# Designing a minibinder for a Burkholderiales oxidoreductase

The target is an NAD(P)/FAD-dependent oxidoreductase from Burkholderiales.

Target sequence: MPTDQPSSNSDLNTSASSAADAAPLPAQVDAIVIGGGPAGLTAALYLARFRRSVLLLDAAQSRLSKIPRSHNYPGFTEGVTGSDLLAMLREQTLRYPVHTAAVHVDSVQRREGGFEVGWAGGSARARQLLLATGVTDIPPSMPYVLEALRAGMLRYCPVCDGYQAIDQAVGIIADSEAGVGEALYLRHFTPHITLFMEQGAAALSEGARRRLAEAGIAWADEPIGSIRHWEGRITVHHGKRETVCDSLYCALGLEIHTGLAQQLGAKTDDDGYLVVDSHHATSVPGLWAAGDVSQGLNQITVAMAGAAIAAAAMHRRL

Starting binder sequence: MTEEQEKKLEKVMELFEKEGRSEFKLIIKKLKKEGDYEKAKEFAMQFLEYLSEDAKKEGKKILES

The two are predicted to dock like this:
Amino acid sequence: MPTDQPSSNSDLNTSASSAADAAPLPAQVDAIVIGGGPAGLTAALYLARFRRSVLLLDAAQSRLSKIPRSHNYPGFTEGVTGSDLLAMLREQTLRYPVHTAAVHVDSVQRREGGFEVGWAGGSARARQLLLATGVTDIPPSMPYVLEALRAGMLRYCPVCDGYQAIDQAVGIIADSEAGVGEALYLRHFTPHITLFMEQGAAALSEGARRRLAEAGIAWADEPIGSIRHWEGRITVHHGKRETVCDSLYCALGLEIHTGLAQQLGAKTDDDGYLVVDSHHATSVPGLWAAGDVSQGLNQITVAMAGAAIAAAAMHRRL
Amino acid sequence: MTEEQEKKLEKVMELFEKEGRSEFKLIIKKLKKEGDYEKAKEFAMQFLEYLSEDAKKEGKKILES
């Protein structure tokens, strides 16, 4: 068994933050990992510890970097900021000889013996490919959206932080009746909920209005005009009224980053997630997926677990 | 909105994508689809402050032309 304690001053550690400073990338590796979030970093860590050659390609778009603090990631009594967790995962992974490039991958092709991955100014080949490209939450149309998110006033994920909504005045923004489901979920944490349909209450069916009323959930009649935040509060303007919330949950859906998998003809489900088997293999031989891009629960722990499963299976197939 | 205005927003959206700011791209895409150029321009100008200096200058040239 090879040692699992690589040198702390590996040149690979210094190449992760800038493509301009990187050593020349290898023309071919055993595995390319696309996406440098929790799933991608975990897969790269496992594969590198299996002594496979690994190229990690990351455009720094990880959803984790935008999380102000996670309270449901085990091991951190006071929670951990998303940026600190990402930095710790990168530091751990880059103790091993993982090649990195800070690039936006825009193409992937089947080639004899594997895949070719392309970006502006370069390409590389691998025998196997893991997609950890994640999702982007569709944000509300508001200025200073990142500030609201980092202050914890704007949220996307009741599974992640509904506990932090206990007894708060909570607004929910939606553009479909999926927002009714999110409101009902959050009702478990607080009685003070207002649903804001972007186009107003005319978008709610009579059945949806009945479900909301039975749960004691209020809704606004008028469309959303604007949203702003100030001094720890977030305000929704609708018609001639404004409603002040402690936090705002955005139920506008996701952009699931499956474009590269679709170039290879990989199967997606009806919700747009990549279909994977129990080993996180996609419908395309040699193509694997983990994290929020694939079917499952969009949580850091699930992303990491799926990546570990995929990496072990990839190693056996290499 | 005019064809010229749509092209400006498309260029800025590409700029946000290249800078790893898909969340800003998605907001501008939505406002473009709604036909609200002035709001999309206002938000895009604010979001440019999060980009690299070269990208910020490029984005301002696009929107202020």

All structures and binding changes described here are computed, and none has been measured.

## The loop and helix 2

What happens if we change G to Y at position 20 of the binder, a loop residue that only grazes the target's A59 and Q61?

Result: Predicted binding is far weaker, and the starting design remains the current lead. The mutant cannot be placed reliably on the target. Glycine allows backbone shapes that other residues resist, so the loop may need that freedom, or it may lack room for a side chain.

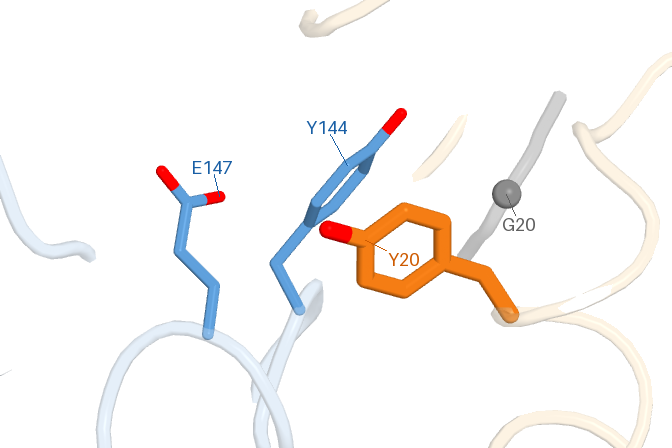
G to Y at position 20, with the old binder laid onto the new pose, showing the old residue in gray, the new in orange and target Y144 and E147 in blue. Only one of the repeated predictions is pictured each time, with dashes for its possible hydrogen bonds; the text goes by what most predictions agree on, which may be fewer bonds.

The binder's L31, in helix 2, makes only glancing contact with target S141. What does L to Y at position 31 do?

Result: Predicted binding is stronger, and this mutant becomes the current lead. Y31 rests against S141 and hydrogen bonds to it, which a leucine side chain cannot do. Binder Y50 also gains hydrogen bonds to the backbone of target V145 and L146. These gains may outweigh the losses, which include the salt bridge from binder K25 to target E255.

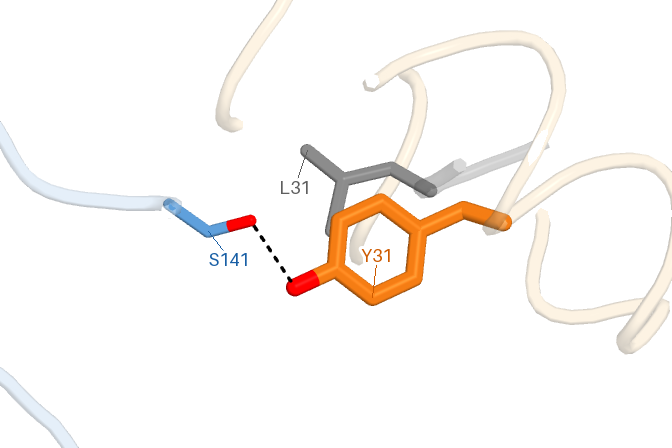
L to Y at position 31, with target S141.

Also in helix 2, E23 forms a salt bridge with target K66 and touches P139, while binder I27 lies against target P139 and S141. What if we combine E to P at position 23 with I to A at position 27?

Result: The pair makes predicted binding far weaker and is dropped. No dependable pose emerges. Proline removes the charge and may distort the helix, while alanine offers less packing surface, but this mutant cannot separate those effects.

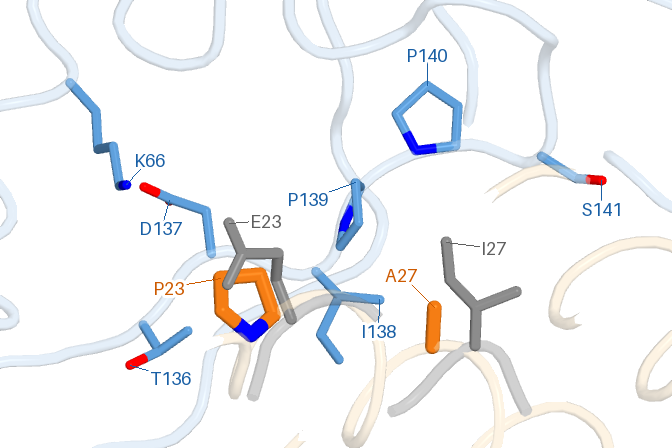
E to P at position 23 and I to A at position 27, with target K66 and T136 through S141.

How does I to A at position 27 fare alone, shortening the side chain that meets target P139 and S141?

Result: Predicted binding is weaker, so the current lead stands. A27 keeps only the P139 contact, and the binder shifts. Its Y31 moves from target S141 to E198, and its F43 leaves target M142. A new salt bridge between binder K30 and target D175 apparently does not repay the lost packing.

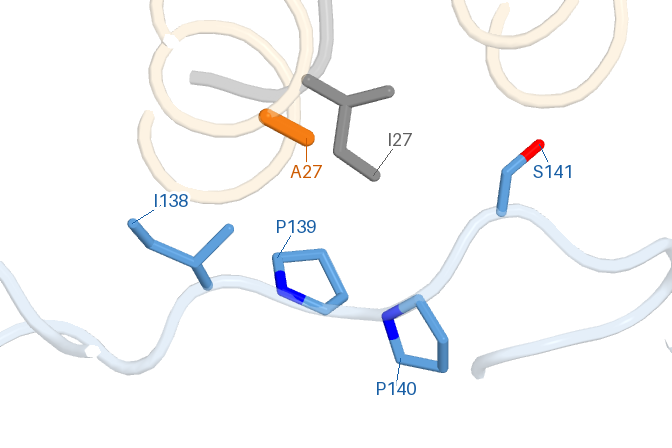
I to A at position 27, with target I138 through S141.

## The periphery of helix 3

Binder E42 has no consistent contact with the target. Does reversing its charge, E to K at position 42, matter?

Result: It does, as predicted binding is weaker, and E42 stays. K42 finds no consistent partner either, so the contacts do not explain the outcome.

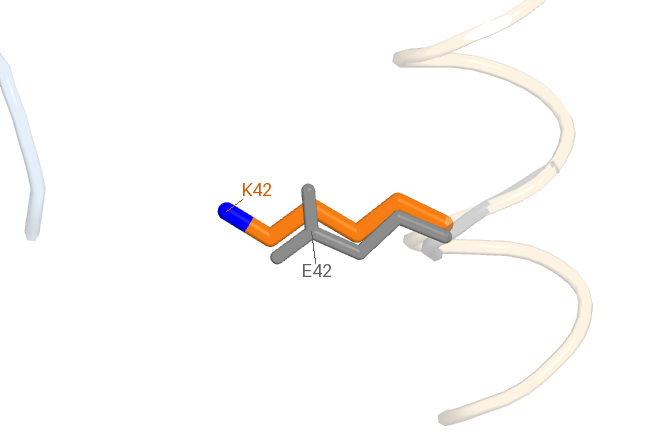
E to K at position 42, with no target residue near enough to draw.

## The contact face of helix 2

Binder L26 sits against target T136 and E255, and its neighbor I27 against target P139 and S141. What follows from L to A at position 26 together with I to A at position 27?

Result: Predicted binding is stronger, and both mutations pass into the current lead. A26 still touches E255 and A27 still touches P139, but the binder settles differently. Its K29 forms a salt bridge with target E255, and its K30 meets target I138 and trades a salt bridge with E198 for one with D175. Binder R21 no longer sits near the like charge of target K66, while binder Y31 loses its hydrogen bond to target S141.

Since A27 alone is unfavorable, the mutation at position 26 appears to make the difference, perhaps by letting the helix sit where its lysines pair better. A26 is not tested without A27, so it may depend on that partner.

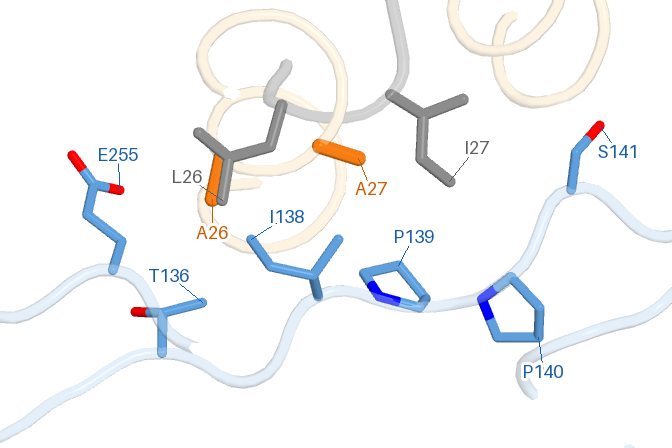
L to A at position 26 and I to A at position 27, with target T136, I138 through S141 and E255.

Binder E23 still pairs with target K66 and leans on P139. How does a hydrophobic replacement, E to I at position 23, compare?

Result: This mutant has far weaker predicted binding and is set aside. I23 touches target T136 and P139 but cannot form the salt bridge, and binder F24 loses contact with P139. The charge pair seems to be worth more than the added packing, which also fits the earlier mutant carrying proline here.

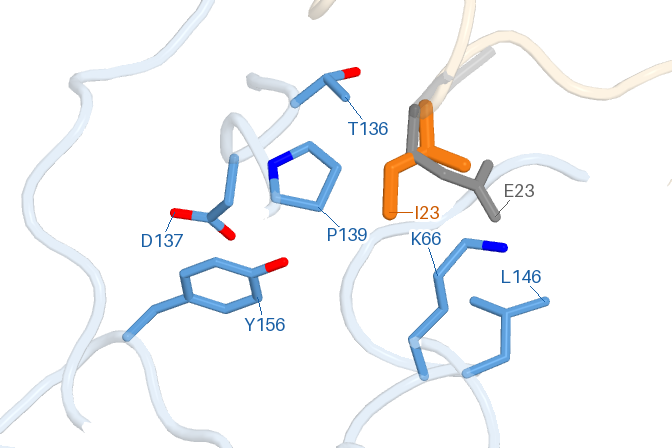
E to I at position 23, with target residues including K66, T136 and P139.

Binder A26 touches only target E255. What would you expect from A to Y at position 26?

Result: Predicted binding is far weaker, so alanine stays. The ring reaches target T136, E255 and H257, but binder K30 loses its packing and backbone hydrogen bond with target L252. Considering leucine, alanine and tyrosine together, bulk here probably hinders the seating of the helix, even when it adds contacts.

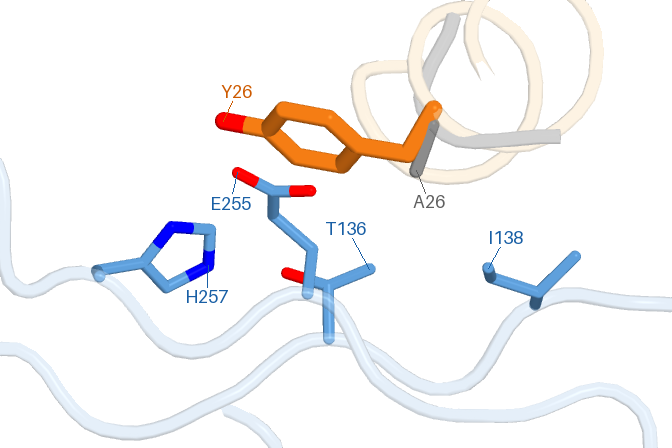
A to Y at position 26, with target T136, I138, E255 and H257.

## The contact face of helix 3

Binder F47 lies against the nonpolar target residues P139 and V145. What happens with F to Q at position 47?

Result: Stronger predicted binding makes this mutant the current lead. Q47 gives up that packing and hydrogen bonds to the backbone of target M142. Binder K30 also regains its salt bridge with target E198, although binder Q46 loses some packing. A likely lesson is that a target loop rich in nonpolar side chains still offers backbone groups that an amide can satisfy.

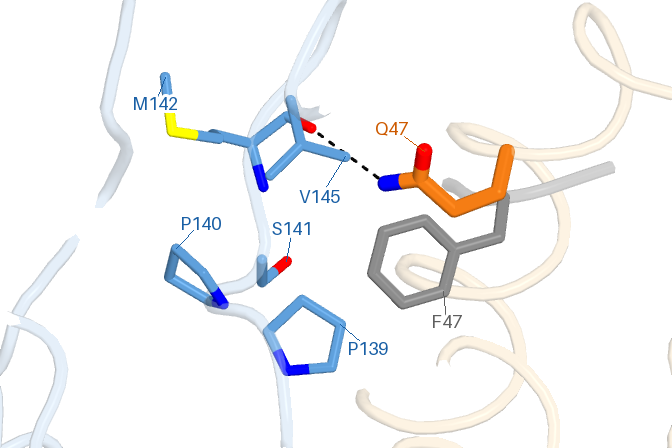
F to Q at position 47, with target P139 through M142 and V145.

Binder Y50 nestles against target Y144, L146 and E147, and hydrogen bonds to E147 and to the backbone of V145 and L146. What does Y to V at position 50 bring?

Result: Predicted binding is weaker, and the current lead keeps Y50. Valine reaches only Y144 and makes none of those hydrogen bonds. Either the shorter reach or the missing hydroxyl could be responsible.

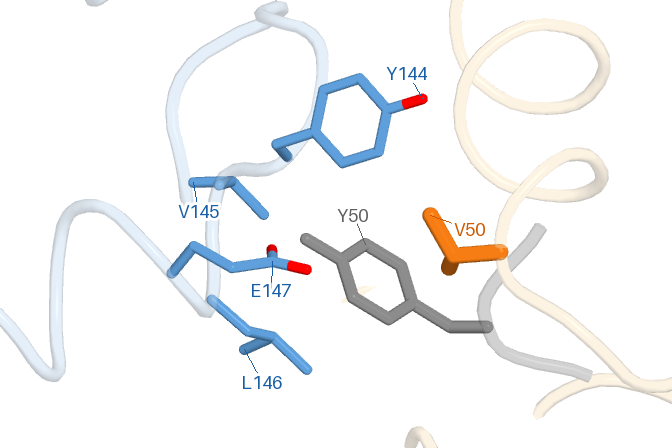
Y to V at position 50, with target Y144 through E147.

And Y to L at position 50, replacing the same tyrosine along target Y144 through E147?

Result: Again predicted binding is weaker than for the current lead, and Y50 stays. Leucine touches both Y144 and L146, but the hydrogen bonds are still absent. The two mutants suggest that hydrophobic contact alone cannot replace a ring tipped with a hydroxyl.

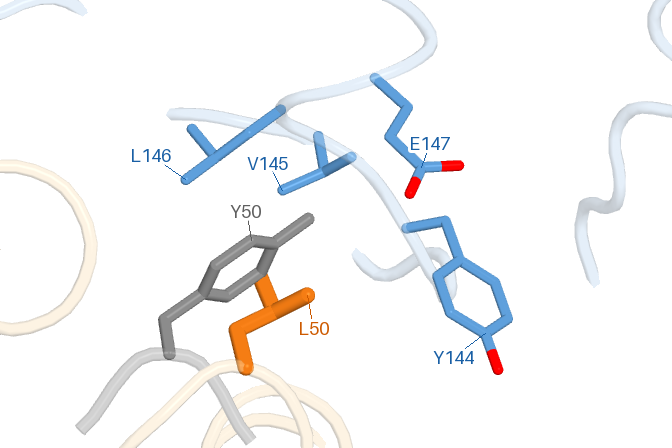
Y to L at position 50, with target Y144 through E147.

## The loop and the far end of helix 2

In the binder's loop, G20 now just brushes target Q61. How does G to I at position 20 turn out?

Result: Predicted binding is far weaker, and glycine is retained. As with tyrosine, the binder's placement becomes uncertain. An aromatic and a branched side chain give the same outcome, pointing to a need for glycine's flexibility or small size.

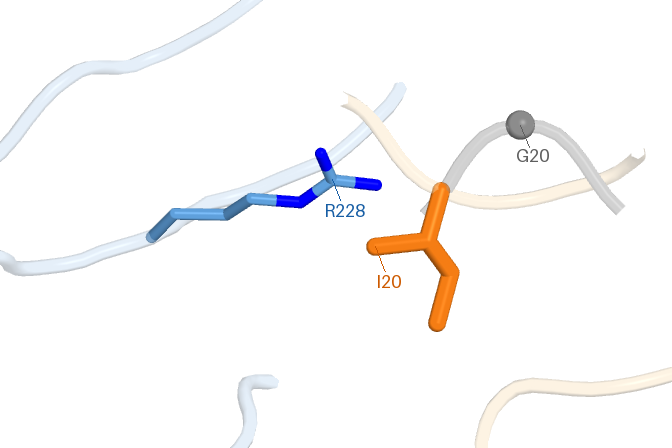
G to I at position 20, with the old binder laid onto the new pose and target R228 drawn.

Binder K30 forms salt bridges with target D175 and E198 and lies along I138, D175 and L252. What is the effect of K to G at position 30?

Result: The mutation leaves predicted binding far weaker and is not kept. G30 has no lasting target contact, and binder Y31 loses a hydrogen bond to target E198. Lysine probably suits this site because its long stem packs while its charged tip meets the acidic residues. Glycine may also loosen the helix.

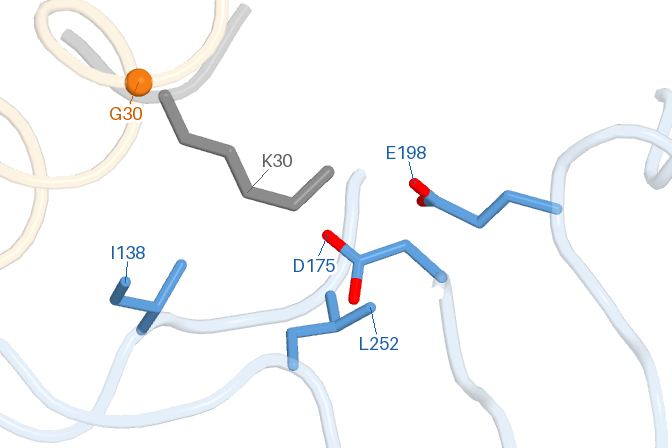
K to G at position 30, with target I138, D175, E198 and L252.

In the current lead, Y31 touches target E198 and hydrogen bonds to it. What about Y to D at position 31?

Result: Predicted binding is essentially unchanged, and the current lead stands. D31 has no regular target partner. Binder K30 loses its salt bridge to target E198, but binder K39 forms one, which may compensate. Tyrosine helped when it met target S141, yet it seems dispensable in the shifted pose.

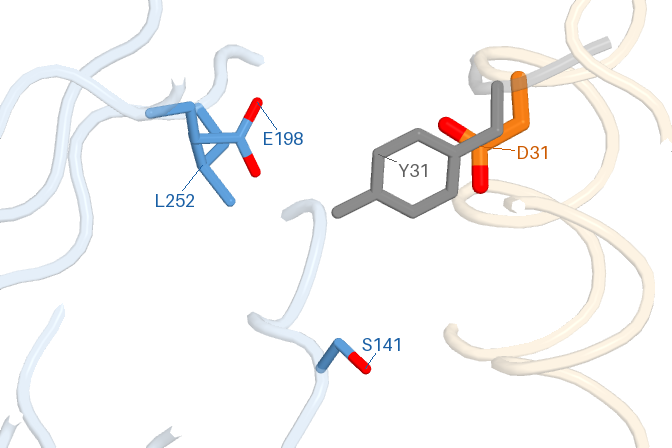
Y to D at position 31, with target S141, E198 and L252.

## The whole interface

The best design carries L to A at position 26, I to A at position 27, L to Y at position 31 and F to Q at position 47. Its predicted binding is far stronger than that of the starting design, and its interface is modelled with confidence.

Final binder sequence: MTEEQEKKLEKVMELFEKEGRSEFKAAIKKYKKEGDYEKAKEFAMQQLEYLSEDAKKEGKKILES

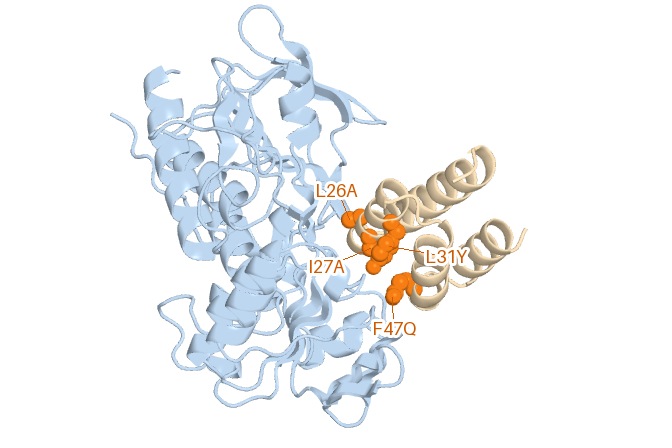
The final complex, with the target in pale blue, the binder in pale orange and the side chains that differ from the start as orange spheres.

So what does this target want? On binder helix 2, the predictions favor complementary charges: glutamate at position 23 for target K66, and lysine at position 30 for target D175 and E198. Between them, they favor small side chains at positions 26 and 27 together. On helix 3, they favor hydrogen bonding to the target backbone, with glutamine at position 47 for M142 and tyrosine at position 50 for V145 and L146.

Binder F24 and F43 supply nonpolar packing around target P139, binder K29 pairs with target E255, and binder Q46 hydrogen bonds to target S141 and M142, though none of these is tested by mutation. Position 31 appears more tolerant in the final pose.

The predictions argue against replacing G20 with a large residue, adding bulk at position 26, shortening position 27 alone, removing the charge at position 23 or 30, swapping E42 for lysine, and trading Y50 for a purely hydrophobic side chain.